# A nanobody against an alphaproteobacterial toxin

The starting design is a nanobody modelled against a largely helical face of a toxin from Alphaproteobacteria. Its CDR1 and CDR2 loops meet a run of acidic side chains, while CDR3 covers a hydrophobic patch and reaches the toxin's N-terminal strand.

Target sequence: MAHIHLQQKAQRDLIGLWQYSCDNWGDHQADVYLDALDQVFRLLADNPDLGVPCDEVRKGLRKQIHEKHLILYRTTGDTIQIIRVLAASMDYEAHLLK

Starting design: QVQLVESGGGLVQTGGSLRLSCAASGRTRSIRAFGWFRQAPGKEREFVSSIKRSTGETFYANSVKGRFTISRDNAKNTVYLQMNSLKAEDTAVYYCAAGFWFLRYTPPEDQFSYWGQGTQVTVSS

The predicted pose of the binder on its target:
């Protein structure tokens, strides 16, 4: 069974996303959206090749869009590493280096 | 800025039952999961159970499945642990935990930022 690991920057991304969503859509809709992202993480853990390769940005990197956000991830052994969760409109190459 | 206060611990005979409660107060908006951990003397703290606030989805350690039930009352910011068929090995200090994360495959202890003071559960023959 594949494991999910949220890297520190992804954790911060999700907390910021949560706060923004609560402020703009209310707590209930923010929970619904975070629950949906959790299901995407589980799906990627079970199907790691589902996202589009981004080797030109970083070897082994993959990306998956879910609604308004871009999930950047890679696989190490039996673990899926969630690297970032960024707004889909962002220049993710620049934010990945931060 | 979240405070957790456990209650309901005590002395009970093998085969008995106890119900633990944990009330959360303070800035509880970001709490998305509650959990219970326990620590017996001379042992490391171990995961017991967790629950996602929004959906009620639960997770249990194998050692307590079928005997313990976690539940929550979101209106009261309170989580409960119903412990049935208690055994001597259930003797421990039980800690309430709360956090932002609820990911099935992430180590459970890493998901929790806030911890209670603990309540003693003692199971005697």
């Amino acid at each position: 069974m594949a494991h999910i690991h949220l890297q520190q920057k992804a954790q911060r991304d999700l907390i910021g996303l949560w706060q923004y969503s609560c402020d703009n859509w209310g707590d209930h809709q923010a929970d619904v959206y975070l629950d949906a992202l959790d299901q995407v993480f589980r799906l990627l853990a079970d199907n790691p090749d589902l996202g589009v390769p981004c080797d030109e940005v970083r070897k082994g990197l993959r990306k998956q869009i879910h609604e308004k956000h871009l999930i950047l991830y890679r696989t190490t052994g039996d673990t899926i590493q969630i690297i970032r969760v960024l707004a889909a409109s962002m220049d993710y190459e620049a934010h990945l280096l931060k | 800025q979240v405070q957790l206060v456990e209650s309901g611990g005590g002395l009970v005979q093998t085969g008995g039952s106890l119900r633990l409660s944990c009330a959360a107060s303070g800035r509880t908006r970001s709490i998305r999961a509650f959990g219970w951990f326990r620590q017996a003397p001379g042992k490391e703290r171990e995961f017991v159970s967790s629950i996602k606030r929004s959906t009620g989805e639960t997770f249990y350690a194998n050692s307590v499945k079928g005997r313990f039930t976690i539940s929550r009352d979101n209106a009261k910011n309170t989580v409960y642990l119903q412990m049935n068929s208690l055994k001597a090995e259930d003797t421990a200090v039980y800690y309430c935990a709360a956090g932002f994360w609820f990911l099935r495959y992430t180590p459970p202890e890493d998901q929790f930022s806030y911890w209670g003071q603990g309540t003693q559960v003692t199971v005697s023959s």

The structures are computed, and the effect of each edit is inferred from those predictions, not measured. Numbering is sequential along each chain, without an antibody scheme. Each step edits the nanobody and is compared with the template, the best design so far.

## CDR1 and the acidic face

What does R32Y/F102M do? The binder's Arg32 lies against target Trp18 and Leu34 and forms salt bridges with Asp31 and Asp35, while its Phe102 only grazes Asp38. The variant ranks lower, and its placement is uncertain. Tyrosine cannot supply the charge those aspartates suit, a plausible cause, though Met102 may contribute.

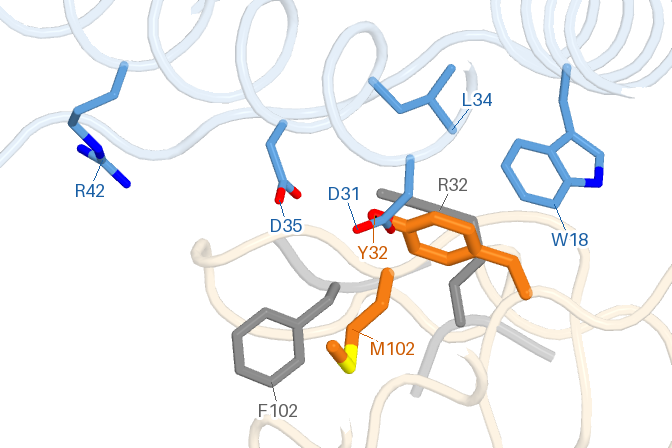
R32Y/F102M near Trp18, Asp31, Leu34, Asp35 and Arg42, with old side chains gray, new ones orange and target residues blue. Dashes in these pictures mark polar contacts in a single prediction; the text counts only contacts that most of the models share.

How does R32K/E57S fare? It swaps the same arginine for lysine and replaces Glu57, which pairs with target Arg42. Predicted binding is weaker, with no reliable pose. Lysine keeps the charge but may bridge two aspartates less well than arginine's broad tip, and serine gives up an ion pair.

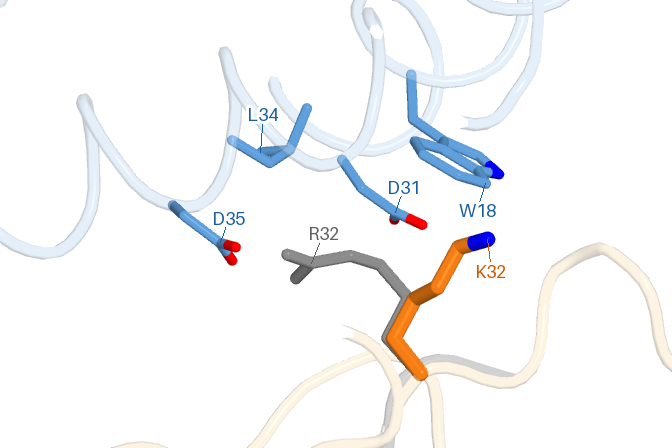
R32K laid onto the earlier pose, beside target Trp18, Asp31, Leu34 and Asp35.

What about R29A/S30P? Binder Arg29 forms salt bridges with target Asp23 and Asp27, and Ser30 brushes Trp18. The pair is expected to hurt, and the complex becomes uncertain. Alanine removes the charge, while proline may constrain the loop unfavorably.

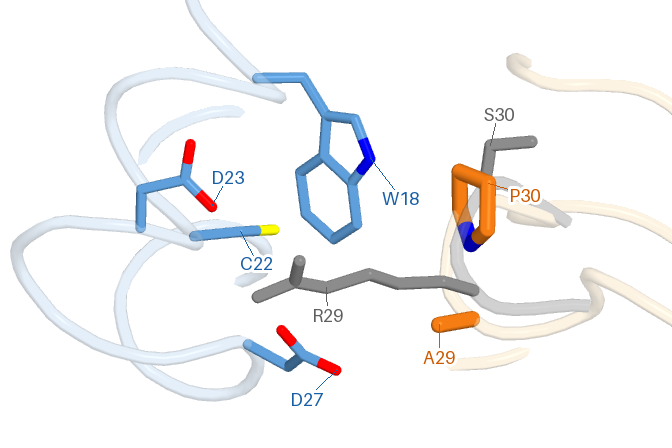
R29A/S30P laid onto the earlier pose, near target Trp18, Cys22, Asp23 and Asp27.

What happens with R32Y/T106Y? Binder Arg32 again gives up its place by Asp31 and Asp35, this time along with Thr106, which hardly reaches target Ile4. This step ranks lower, without a dependable pose. Two different pairings now cast suspicion on Tyr32, though neither isolates it.

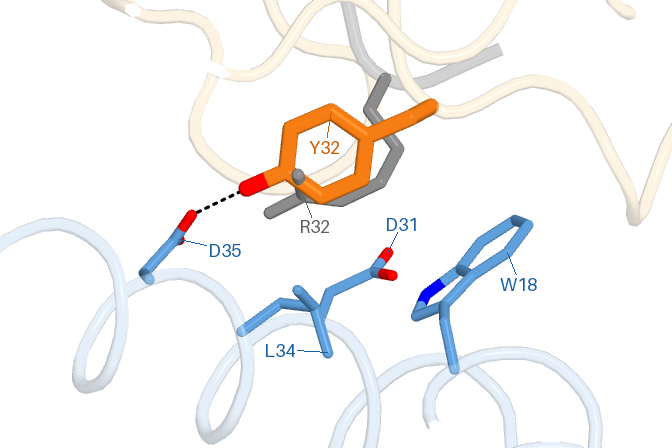
R32Y beside target Trp18, Asp31, Leu34 and Asp35.

## The loops around the N-terminal strand and helices

How does S54Y/Y105F compare? Binder Ser54 touches target Asp31 and hydrogen-bonds to Asp35, while Tyr105 rests on Met1, His3 and Ile4. The variant is predicted to bind worse and cannot be placed reliably. Phenylalanine removes only a hydroxyl, so crowding by the much larger Tyr54 is a reasonable guess.

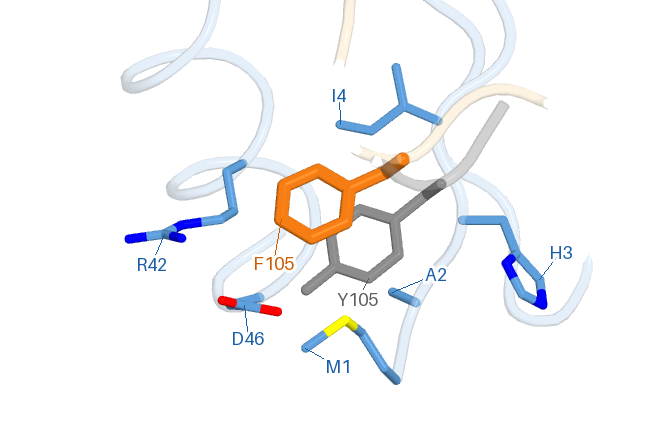
Y105F near target Met1, His3, Ile4 and Arg42.

What comes of R29G/L103F? Binder Arg29 pairs with target Asp23 and Asp27, and Leu103 leans on Leu6. Together the edits are predicted to be deleterious. Gly29 only skims Trp18 and Asp27, and Phe103 leaves Leu6 for a faint touch on Arg42. Binder Lys52 and Ser54 gain polar bonds to Asp31, apparently too little to compensate.

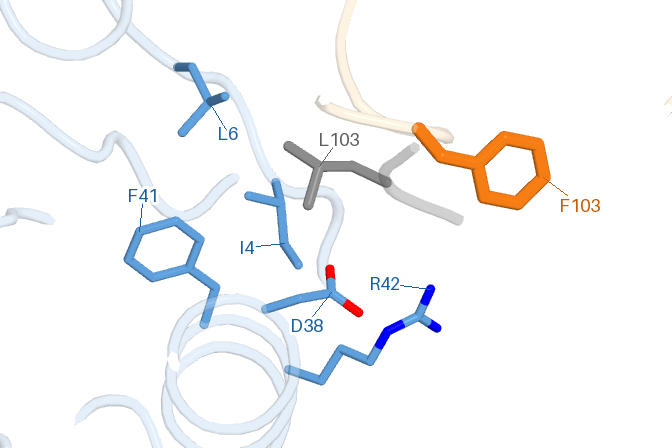
L103F among target Ile4, Leu6, Asp38, Phe41 and Arg42.

Where does S54Y/Y105V land? It replaces the binder's serine by Asp31 and Asp35 and its tyrosine on the N-terminal strand. It ranks below the template. Tyr54 loses the hydrogen bond and scarcely meets Asp31, while Val105 just reaches Ile4. These losses seem to outweigh the relief of binder Arg104 moving away from the like-charged target Arg42.

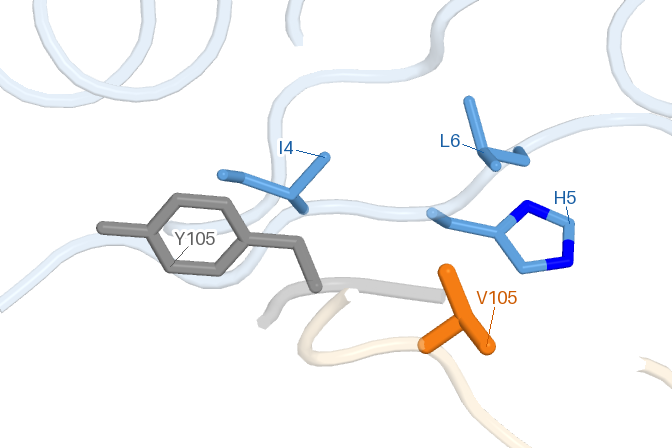
Y105V by target Ile4, His5 and Leu6, with the old binder laid onto the new pose.

And R32Y/Y105R? This step changes both the binder's arginine at Asp31 and Asp35 and its ring against Met1, His3 and Ile4. Predicted binding weakens, and the pose is in doubt. Charge is removed from an acidic site and added near target Arg42, and either could be responsible.

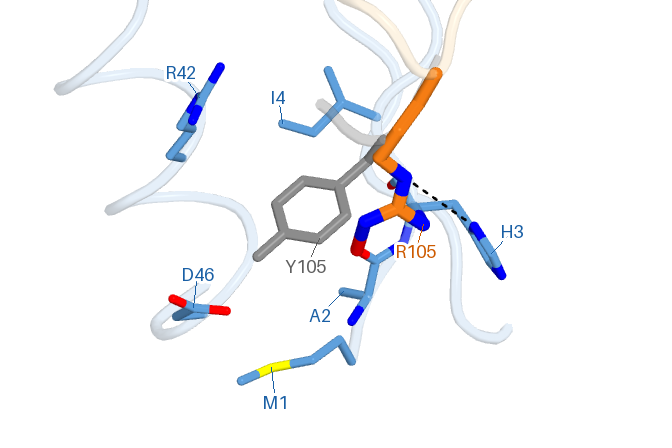
Y105R near target Met1, His3, Ile4, Arg42 and Asp46.

## The surface around target Trp18

What is the effect of S30V/F100R? Binder Ser30 lightly touches Trp18, and Phe100 covers target Leu14, Ile15 and Trp18. The edits are expected to hurt, and no trustworthy pose emerges. A charged arginine probably suits that hydrophobic patch poorly, although valine's part is unknown.

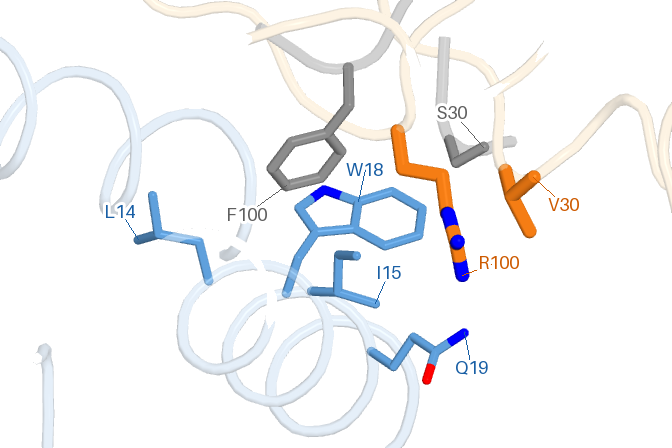
S30V/F100R beside target Leu14, Ile15, Trp18 and Gln19.

What is the effect of S30Y/F100I? Again the binder's lightly engaged serine and its ring on Leu14, Ile15 and Trp18 are replaced. The variant ranks higher and becomes the template. Tyr30 lies along target Gln19, Cys22 and Asp23, hydrogen-bonds to Asp23 and makes a backbone hydrogen bond to Trp18. Ile100 keeps hydrophobic contact with Ile15 and Trp18.

The pose also shifts: binder Arg32 and Lys52 add bonds to Asp31, Phe102 reaches Leu14, and Trp101 leaves Leu6 and Leu14. Tyrosine's wider reach may explain the gain, but the two edits share the credit.

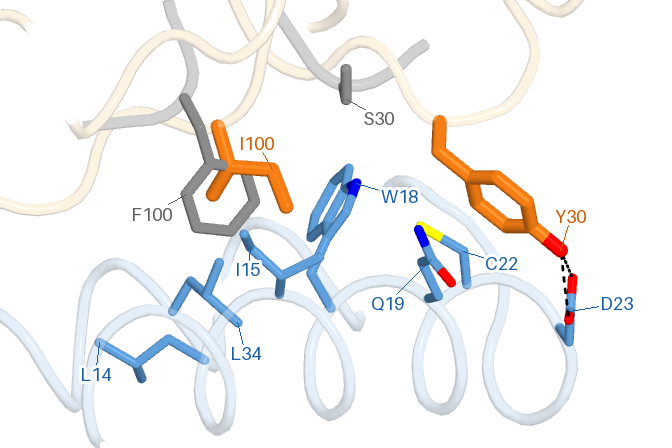
S30Y/F100I against target Leu14, Ile15, Trp18, Gln19, Cys22 and Asp23.

What follows from R29S/Y30S? Binder Arg29 now bonds to the backbone of target Cys22 as well as to Asp23 and Asp27, and Tyr30 spans Trp18, Gln19, Cys22 and Asp23. Predicted binding is far weaker. Both serines merely brush the surface around Trp18 and Gln19, so this end of CDR1 seems to lose its hold.

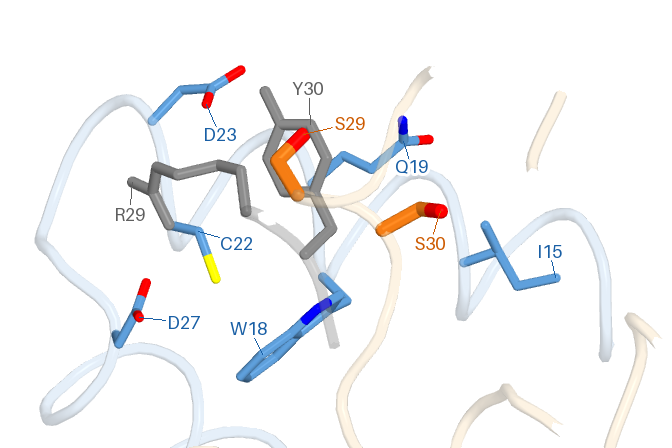
R29S/Y30S near target Trp18, Gln19, Cys22, Asp23 and Asp27.

How does Y30S/R104G rank? It replaces the same binder tyrosine along with Arg104, which in this template pairs with target Asp38. It ranks lower. Ser30 retains contact with Gln19, and Gly104 hardly meets Arg42. Binder Arg29 and Asp110 gain backbone hydrogen bonds to Trp18 and Gln11, respectively. Keeping Arg29 may be why the drop is smaller than in the previous step.

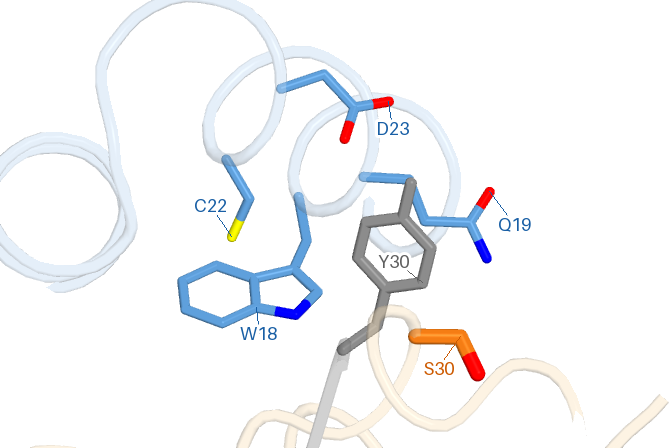
Y30S beside target Trp18, Gln19, Cys22 and Asp23.

## The aspartates and the strand edge

What does R32K/R104E bring? Binder Arg32 holds target Asp31 and Asp35, bonds to the Asp31 backbone and rests on Trp18 and Leu34, while Arg104 pairs with Asp38. The variant is predicted to bind much worse, with no credible placement. Glu104 would put a negative charge by Asp38, and lysine may not reproduce arginine's hydrogen bonds.

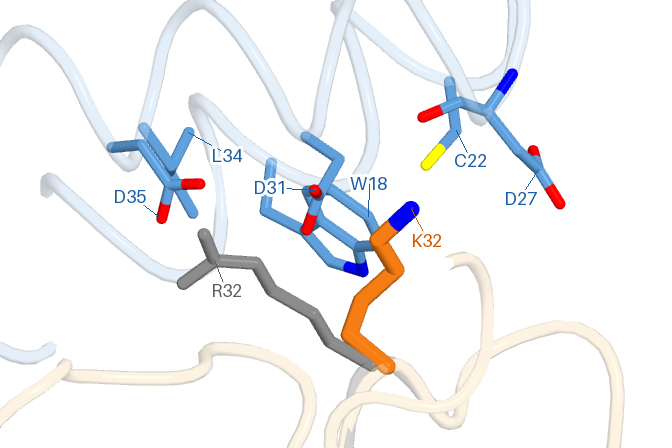
R32K laid onto the earlier pose, near target Trp18, Asp31, Leu34 and Asp35.

What about R29K/S54D? Binder Arg29 engages target Cys22, Asp23 and Asp27, while Ser54 now only grazes Asp31. This step ranks far lower and leaves the pose unresolved. Asp54 is likely repelled by the acidic face, so the result says little about lysine alone.

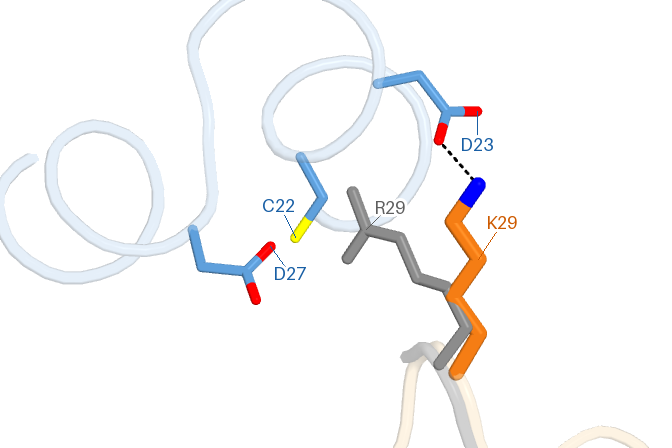
R29K near target Cys22, Asp23 and Asp27.

How does L103S/P108E fare? Binder Leu103 sits against target Ile4 and Leu6, and Pro108 has no steady contact. The pair is predicted to be beneficial and is carried into the template. Glu108 rests against target His5 and hydrogen-bonds to it, while Ser103 just skims Asp38. Binder Trp101 regains Leu6 and Leu14, Tyr30 settles against Trp18, and Phe102 leaves Leu14 and Leu34. The smaller serine may give Trp101 room as glutamate secures the strand, though their effects cannot be separated.

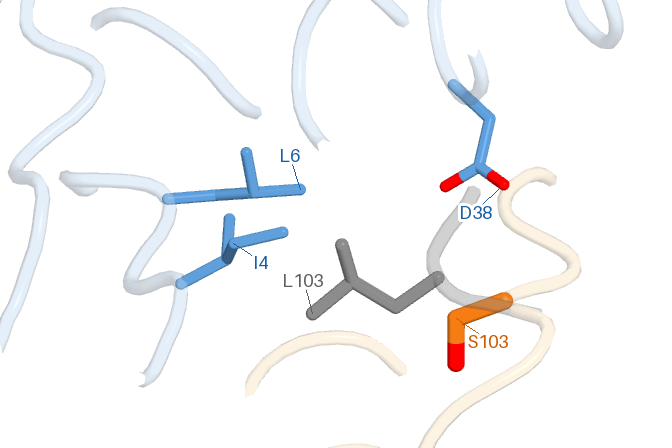
L103S near target Ile4, Leu6 and Asp38.

What does R32N/E108T do? Binder Arg32 still joins target Trp18, Leu34, Asp31 and Asp35, and Glu108 bonds to His5. The edits are expected to hurt greatly, and the model finds no convincing pose. Asparagine is short and neutral, and threonine may not reach His5.

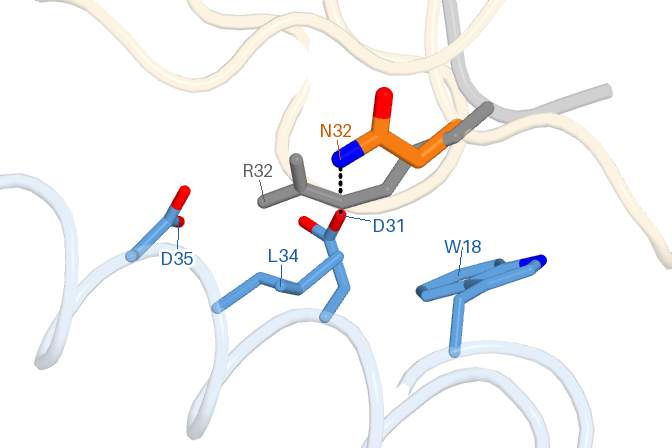
R32N beside target Trp18, Asp31, Leu34 and Asp35.

## The whole interface

The best design carries S30Y/F100I/L103S/P108E. It ranks far higher than the start, and its predicted interface is confident.

Final design: QVQLVESGGGLVQTGGSLRLSCAASGRTRYIRAFGWFRQAPGKEREFVSSIKRSTGETFYANSVKGRFTISRDNAKNTVYLQMNSLKAEDTAVYYCAAGIWFSRYTPEEDQFSYWGQGTQVTVSS

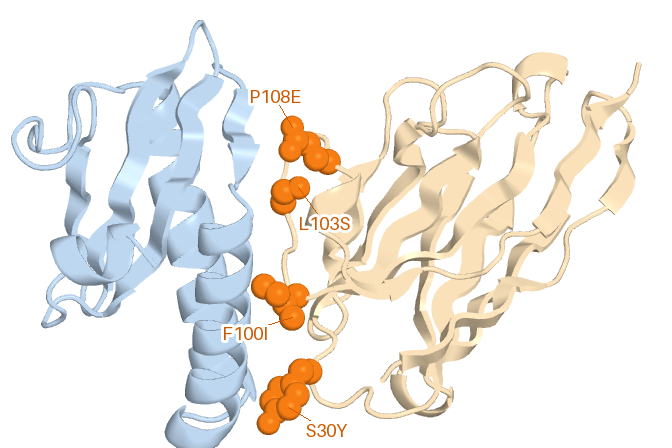
The final complex, with the target pale blue, the binder pale orange and side chains that differ from the start as orange spheres.

The predictions favor positive charge along the target's aspartates: binder Arg29 at Asp27, Arg32 and Lys52 at Asp31 and Asp35, and Arg104 at Asp35 and Asp38. Every variant replacing Arg29 or Arg32 ranks lower, even with lysine, though each carries a second edit.

The target's nonpolar patch appears to suit hydrophobic side chains. Binder Ile100 covers Leu14, Ile15 and Trp18, and Trp101, never edited, nestles among Leu6, Leu14, Leu34, Leu37 and Phe41. At the edges, the models favor binder Tyr30 along Trp18 to Asp23, Tyr105 against Ile4 and Glu108 at His5, with small serines at 54 and 103.

The same predictions argue against acidic side chains at binder positions 54 and 104, a charge at 100, a bulky ring at 54, and trimming the side chains at 29, 30 and 32.